Biochemist: The target is a bacterial UPF0033 domain-containing protein.

Target sequence: MSAIVDATGLSCPQPVILTMNEIKKVGRGEITVLVDTVTSKENVSRAAIAQGWTLKSVEEEGETFRITITKS

Starting antibody Fv: VH: EVQLVQSGAEVKKPGASVKVSCKASGYSFKAGKIHWVRQAPGQGLEWIGGITLTIGLAHYRRKFQGRVTMTADTSTSTVYMELSSLRSEDTAVYYCTRHRRKGDAVTLRYWGQGTLVTVSS VL: DVQVTQSPSSLSASVGDRVTITCRSSQSIDDDDGVSMLSWYLHKPGKAPQLLIYGASTRASGVPDRFSGSGSGTDFTLTISSLQPEDFATYYCLQYQDYPLTFGQGTKVEIK

This is the structural model for those sequences.
């Protein structure tokens, strides 16, 4: 199961809040999070790892970071 | 220079659909998000939704969910907004607008010229 | 959703007057660095909205010094220090801390 969290255009802490809400909603699987600042990328990645999710990848495309997290 | 140029005015009957285009120039089209905002006669500004250009993902204000579709064509640097099941209340000027990351202005800075959509019998 | 309420709905003023418009959000719109995600726009009939202020207090490029913004958290003010004839317009605040993006209802400034 995969889900997408689009947090582009938002400032901290909203990208982390939206990611945490999706983690709680799905419990496991794959989540792709879109953010557009380095700070949000780092904060989302750190928050996901703290919740036991694995950081699968972080890709930068233009001004957007695509963060893929997984949990089995 | 960032420019957003919209398609021309439309007149539609209730129940029809309208598709407004917004062509971008003067910056990388792959970056950021294009938003749509409307103003009905005598009313304030209302955010409709936005589309994230890197993956074509759109999200919409709840009241428009199910009636609005936003798409992007990167080959022509153009975003489209389609609104279906038109009502007289949808008569408005529709703007596309873009936030800018550079210079820390994340808010809606660049605006298209607006497209008047009139819904009447 | 974050609601944003402007005051007043309209006002009349003379050239040279100091004008103050307020905007209140239903919850804090400050980010983690203490920057308030609030913008002010000027809108004239037949024209696109023009950004005046972002981050509650930062003037956009090319905007005259007579426009200033202040406030944080939930209470915000746009001040025009000396009203000019070209400032006749409707002014909107916008919160952009959370989706949906929401505008205030507008303040119409009429010049006598």
């Amino acid at each position: 199961m995969s889900a997408i969290v689009d947090a582009t255009g938002l400032s901290c802490p909203q990208p982390v809040i939206l990611t945490m809400n999706e983690i709680k909603k799905v419990g496991r699987g794959e989540i792709t999070v879109l953010v557009d600042t380095v700070t949000s990328k780092e904060n989302v990645s750190r928050a996901a790892i703290a919740q036991g999710w694995t950081l699968k990848s972080v890709e930068e495309e233009g001004e957007t970071f695509r963060i893929t997290i997984t949990k089995s | 220079e960032v420019q957003l140029v919209q398609s021309g005015a439309e007149v539609k009957k209730p129940g029809a659909s309208v598709k407004v285009s917004c062509k971008a120039s003067g910056y990388s089209f792959k970056a950021g998000k294009i938003h749509w905002v409307r103003q009905a006669p005598g009313q304030g500004l209302e955010w409709i939704g936005g589309i994230t250009l890197t993956i074509g993902l759109a999200h919409y204000r709840r009241k428009f969910q199910g009636r609005v579709t936003m798409t992007a064509d990167t080959s022509t640097s153009t975003v489209y907004m389609e609104l279906s099941s038109l009502r007289s209340e949808d008569t408005a000027v529709y703007y596309c607008t873009r936030h800018r990351r550079k210079g820390d202005a994340v808010t809606l800075r660049y605006w298209g010229q607006g497209t008047l959509v009139t819904v009447s019998s | 959703d974050v609601q944003v309420t402007q005051s007043p709905s309209s006002l009349s003023a003379s050239v040279g007057d100091r004008v103050t418009i307020t905007c209140r959000s239903s919850q804090s719109i400050d980010d983690d660095d203490g920057v308030s995600m609030l913008s002010w726009y000027l809108h004239k009939p037949g024209k696109a909205p023009q950004l005046l202020i972002y981050g509650a207090s930062t003037r956009a490029s090319g905007v005259p010094d007579r426009f200033s913004g202040s406030g944080s958290g939930t209470d915000f003010t746009l001040t025009i220090s000396s009203l000019q004839p070209e400032d006749f317009a409707t002014y909107y605040c916008l919160q952009y801390q959370d989706y949906p993006l929401t505008f205030g209802q507008g303040t119409k400034v009429e010049i006598k």

Structural biologist: Every structure and binding outcome we discuss comes from computational prediction rather than measurement.

Biochemist: Numbering each chain sequentially, what does VH A31R do?

Structural biologist: A31, in CDR-H1, grazes target E63. By the model, the mutant is about as likely to bind as the start, which remains our template. Arginine rests against E63 but forms no salt bridge, perhaps explaining why the opposite charges bring no benefit.

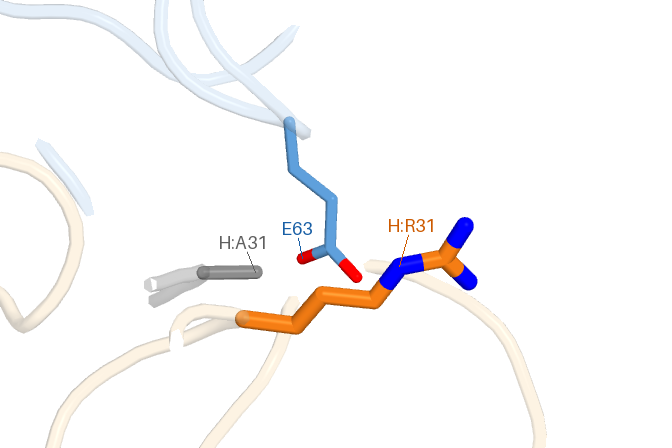
VH A31R beside target E63, with the old side chain gray, the new one orange and target residues blue. In every panel, a dashed line is a polar contact in that particular model; the description keeps to bonds found in a majority of the models.

Biochemist: What about VH K33H?

Structural biologist: This CDR-H1 lysine forms a salt bridge with target D6, and both hydrogen-bonds to and lies against target T8. Histidine makes binding less likely in the prediction, so lysine stays. The mutant cannot be placed reliably; a shorter, mostly neutral side chain probably replaces lysine's charged tip poorly.

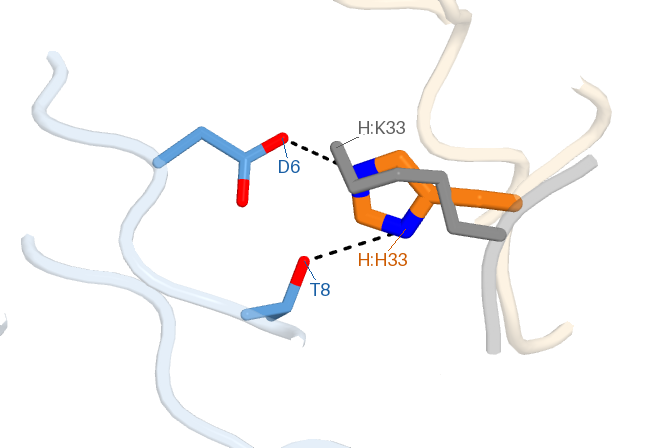
VH K33H with target D6 and T8.

Biochemist: And its neighbor, VH G32Q?

Structural biologist: G32 only brushes target T64. The predicted chance of binding hardly moves, and the template stands. Glutamine finds no lasting partner, while VH K33 loses its packing against target T8 and VL D31 its hydrogen bond to target S11, apparently at little cost.

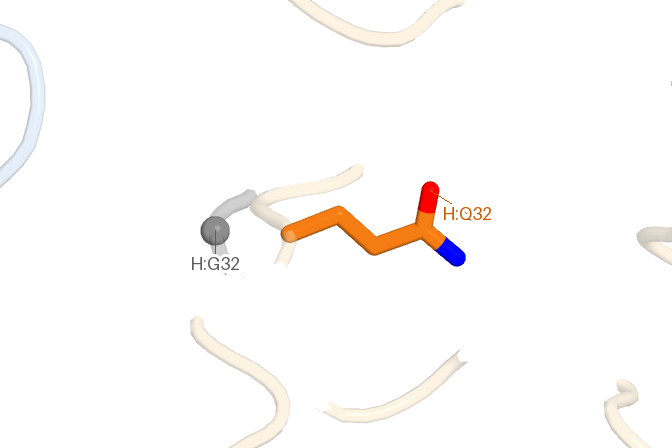
VH G32Q, with no target residue near enough to draw.

Biochemist: How does VL Y96S fare?

Structural biologist: Y96, in CDR-L3, lightly touches target G9 and L10. The model finds this mutant more likely to bind, and it becomes the template. Serine itself only skims G9, but VH R101 gains hydrogen bonds to target S11 and the L10 backbone, and VH A31 meets target E61, though some other contacts fade. Removing the bulky ring may let CDR-H3 settle against the target loop.

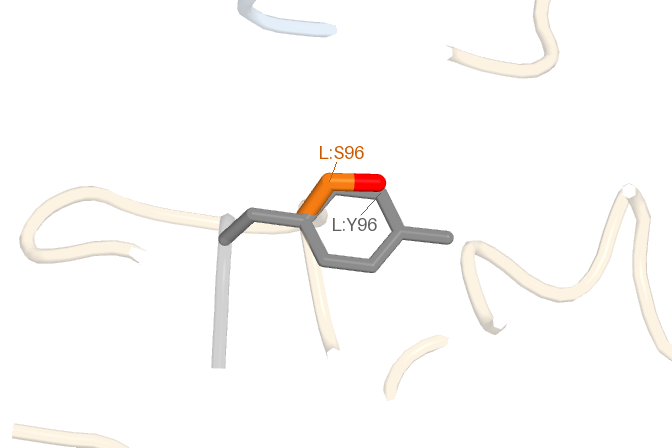
VL Y96S, with no target residue within drawing range.

Biochemist: What happens with VH K33Y on that template?

Structural biologist: The lysine still holds target D6 and T8. With tyrosine, the design is far less likely to bind, by the model, and is set aside. No dependable pose emerges, but a broad, uncharged ring cannot form the salt bridge and may crowd the site.

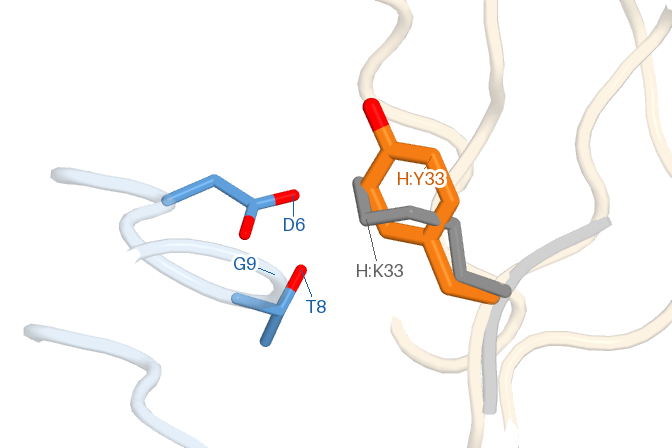
VH K33Y with target D6, T8 and G9.

Biochemist: And VH K33R?

Structural biologist: The same contacts with target D6 and T8 are at stake. Binding is predicted to be less likely, so we keep lysine. Arginine preserves those interactions, and small shifts elsewhere don't clearly explain the decline. Positive charge alone seems insufficient; lysine's slimmer tip may fit better.

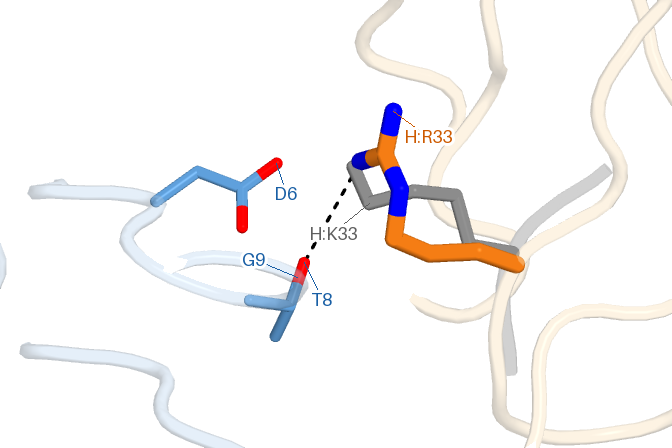
VH K33R alongside target D6, T8 and G9.

Biochemist: What about VH H99R together with VL D98Y?

Structural biologist: H99, in CDR-H3, lies against target G9 and hydrogen-bonds to target D36; D98, in CDR-L3, grazes target L10 and Q14. The model rates the pair less likely to bind, and neither is kept. Arginine forms salt bridges with target D36 and E63, and tyrosine leans on Q14, but VH R100 loses its own bridge to E63. The arginines may compete, although either substitution could be responsible.

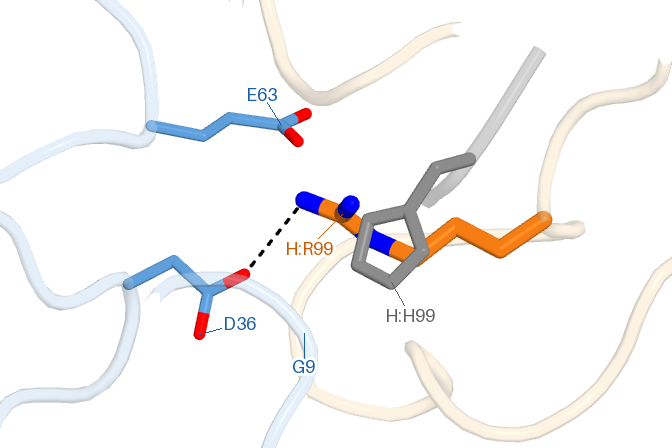
VH H99R with target G9, D36 and E63.

Biochemist: And VH I55V with VL Y99W?

Structural biologist: I55, in CDR-H2, contacts target D6 and L34. Y99, in CDR-L3, hydrogen-bonds to the target's T8 backbone and rests on its L10. The computed likelihood of binding is much the same, leaving the template unchanged. Valine retains only L34, while tryptophan covers target G9 and L10 without the hydrogen bond. Gains and losses may cancel.

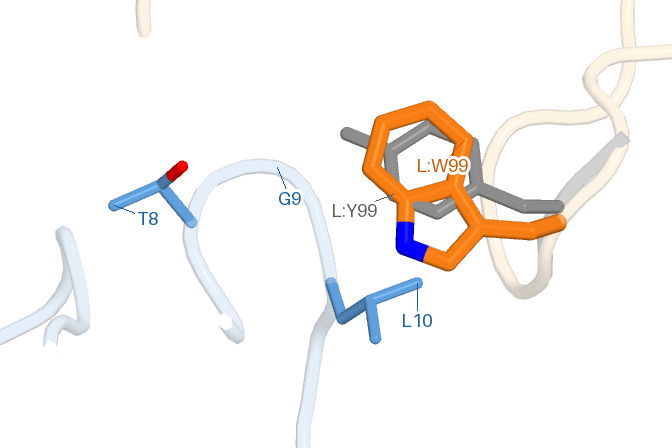
VL Y99W with target T8, G9 and L10.

Biochemist: What does VH D104H do?

Structural biologist: D104, in CDR-H3, makes glancing contact with target S11 and T37. The mutant is about as likely to bind in the model, so aspartate stays. Histidine hydrogen-bonds to S11 through its own backbone, which suggests that the ring adds little.

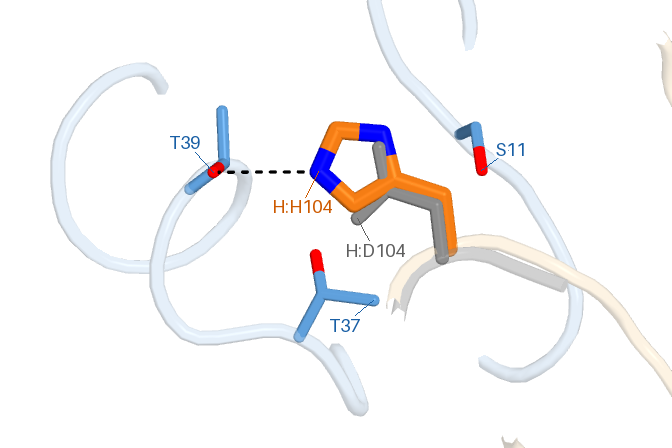
VH D104H near target S11, T37 and T39.

Biochemist: And VH R101G, in the same loop?

Structural biologist: R101 lies across the target's G9, D36 and T37, forms a salt bridge with D36, and hydrogen-bonds to its S11 and L10 backbone. Glycine leaves the design less likely to bind, by the model, and is not adopted. Only a faint touch on D36 survives at this position. New contacts elsewhere apparently cannot replace a long, charged side chain joining two target loops.

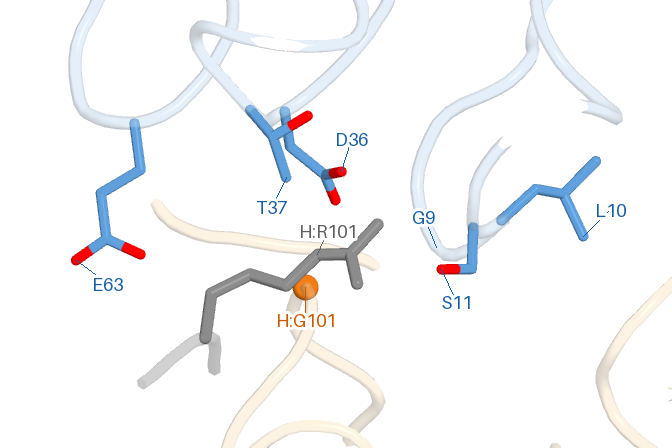
VH R101G with target G9, L10, S11, D36, T37 and E63.

Biochemist: How about VH H99D?

Structural biologist: This replaces the histidine touching target G9 and D36. The prediction makes binding less likely, so the template holds. Aspartate has no stable target contact, and VH A31, K33 and T52 each lose some packing. A negative charge probably sits poorly near the acidic D36.

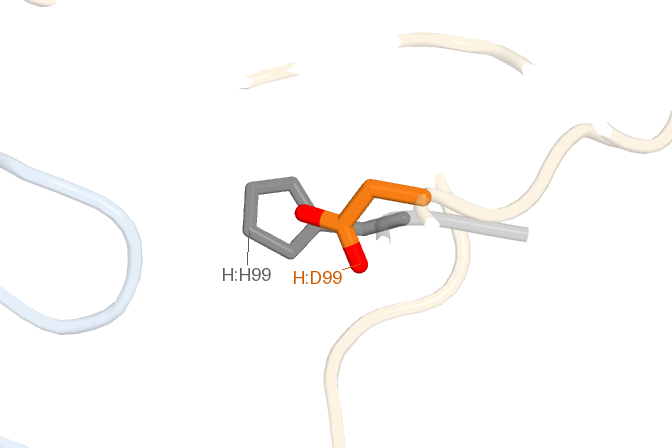
VH H99D, with the old binder overlaid on the new pose and no target residue close enough to draw.

Biochemist: What comes of VH L57R?

Structural biologist: L57, in CDR-H2, skims target I4 and D6. The model sees no real change in the chance of binding, and leucine is retained. Arginine merely brushes I4 and doesn't pair with D6, so this position looks peripheral.

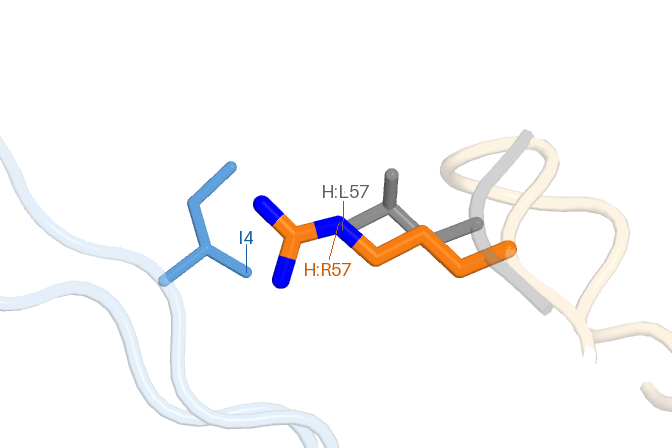
VH L57R beside target I4.

Biochemist: And VL Q97Y?

Structural biologist: Q97, in CDR-L3, loosely borders the target from L10 through Q14. Tyrosine makes the design more likely to bind, by the model, and joins VL S96 in the template. It settles against Q14, in a target helix. The ring probably offers a firmer surface than flexible glutamine.

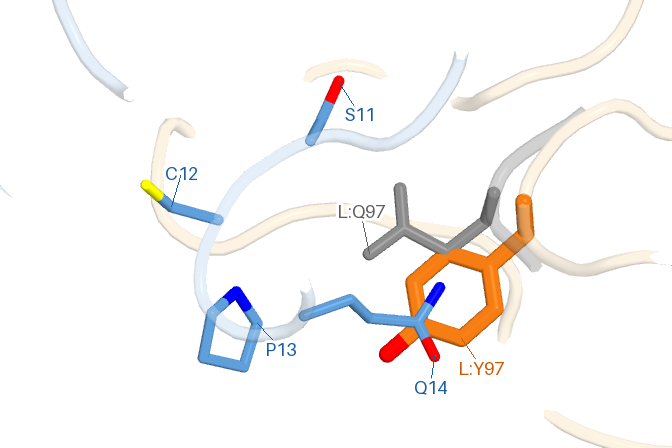
VL Q97Y with target S11, C12, P13 and Q14.

Biochemist: What about VH H99K plus VL D98G?

Structural biologist: The histidine engages target G9 and D36, while the aspartate lightly touches target L10 and Q14. This mutant is predicted to be far less likely to bind and is dropped. Lysine forms a salt bridge with D36 but gives up G9, and VH R100 again loses its bridge to target E63. Glycine keeps the faint contacts but might loosen CDR-L3. We can't separate the two effects.

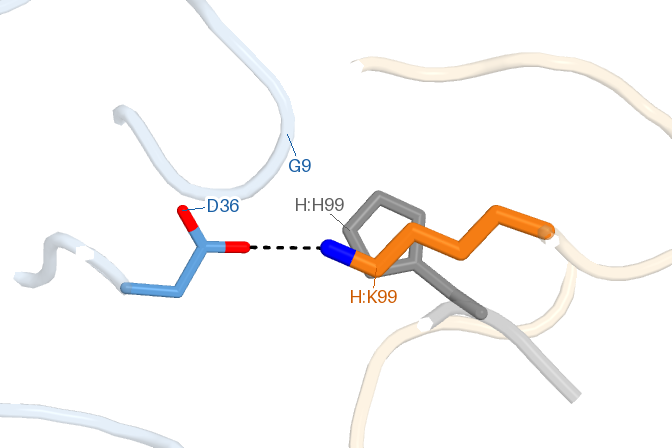
VH H99K with target G9 and D36.

Biochemist: And VH T54I with VL D31S?

Structural biologist: T54, in CDR-H2, just reaches target E61, T64 and R66; D31, in CDR-L1, rests on target S11. Binding becomes more likely in the model, and both substitutions enter the template. Isoleucine fits against target L34, E61, T64 and R66, while serine only grazes target S11 and C12. Elsewhere, VH K33 trades packing for a hydrogen bond to the target's T8 backbone, VH D104 closes on S11, and VH H99 leaves target G9. Isoleucine may suit the nonpolar parts of that patch, but neither substitution is assessed alone.

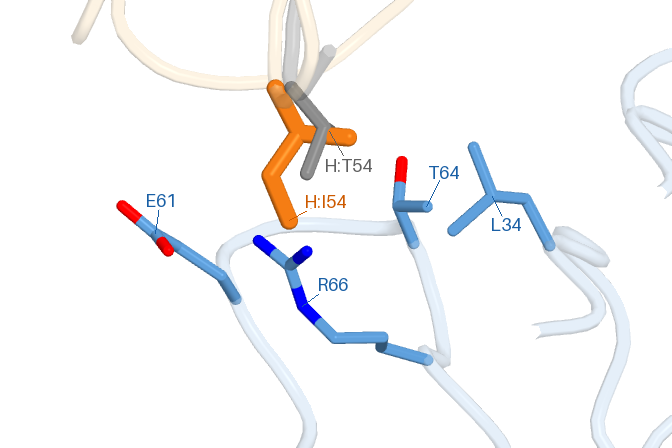
VH T54I with target L34, E61, T64 and R66.

Biochemist: How does VH D104S fare?

Structural biologist: D104 now presses against target S11 and hydrogen-bonds to it through its own backbone. By the model, the mutant is less likely to bind, so aspartate remains. Serine keeps that bond but loses the packing, and VH K33 loses its bond to the target's T8 backbone. Since histidine is tolerated on an earlier template, size may matter more than charge.

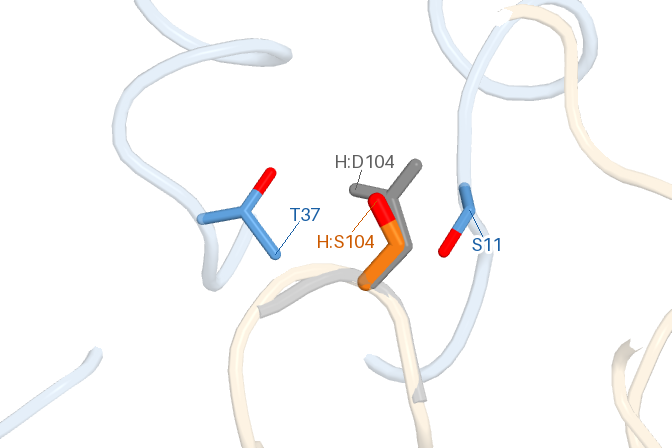
VH D104S with target S11 and T37.

Biochemist: Which design is best overall?

Structural biologist: The one carrying VH T54I with VL D31S, Y96S and Q97Y. It is predicted to be far more likely to bind than the start, with moderate confidence in its interface.

Its sequence: VH: EVQLVQSGAEVKKPGASVKVSCKASGYSFKAGKIHWVRQAPGQGLEWIGGITLIIGLAHYRRKFQGRVTMTADTSTSTVYMELSSLRSEDTAVYYCTRHRRKGDAVTLRYWGQGTLVTVSS VL: DVQVTQSPSSLSASVGDRVTITCRSSQSIDSDDGVSMLSWYLHKPGKAPQLLIYGASTRASGVPDRFSGSGSGTDFTLTISSLQPEDFATYYCLQSYDYPLTFGQGTKVEIK

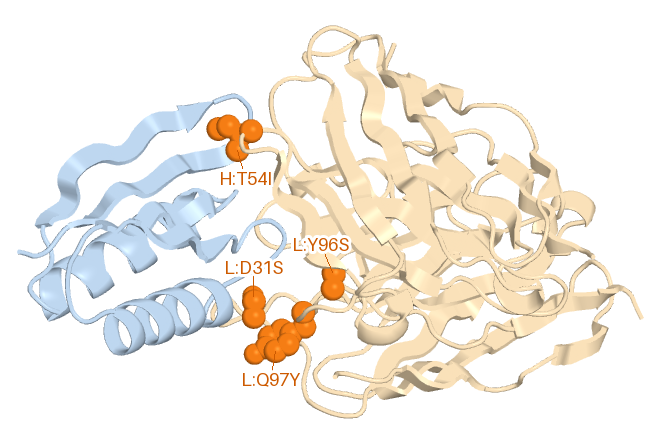
The whole final complex, with the target pale blue, the binder pale orange and side chains that differ from the start as orange spheres.

Biochemist: So what does this target want from a binder?

Structural biologist: The predictions favor a polar grip on the target's T8 to C12 loop and its nearby acidic residues. That means lysine at VH 33 for target T8, and arginine at VH 101 linking the loop to target D36. They also favor retaining VH H99 beside D36 and VH D104 against target S11. In the best model, VH R98 and R100 pair with target E63, while VH T52, VL D32 and VL Y99 add hydrogen bonds to the loop.

Around that core, they favor a small serine at VL 96, a tyrosine at VL 97 against target Q14, and isoleucine at VH 54 near target L34, the last supported only together with serine at VL 31. They argue against rings or even arginine at VH 33, trimming VH R101 or D104, and placing an acid at VH 99. Salt bridges alone are a poor guide: both double mutants with arginine or lysine at VH 99 gain one to target D36, lose that of VH R100, and are predicted to be less likely to bind.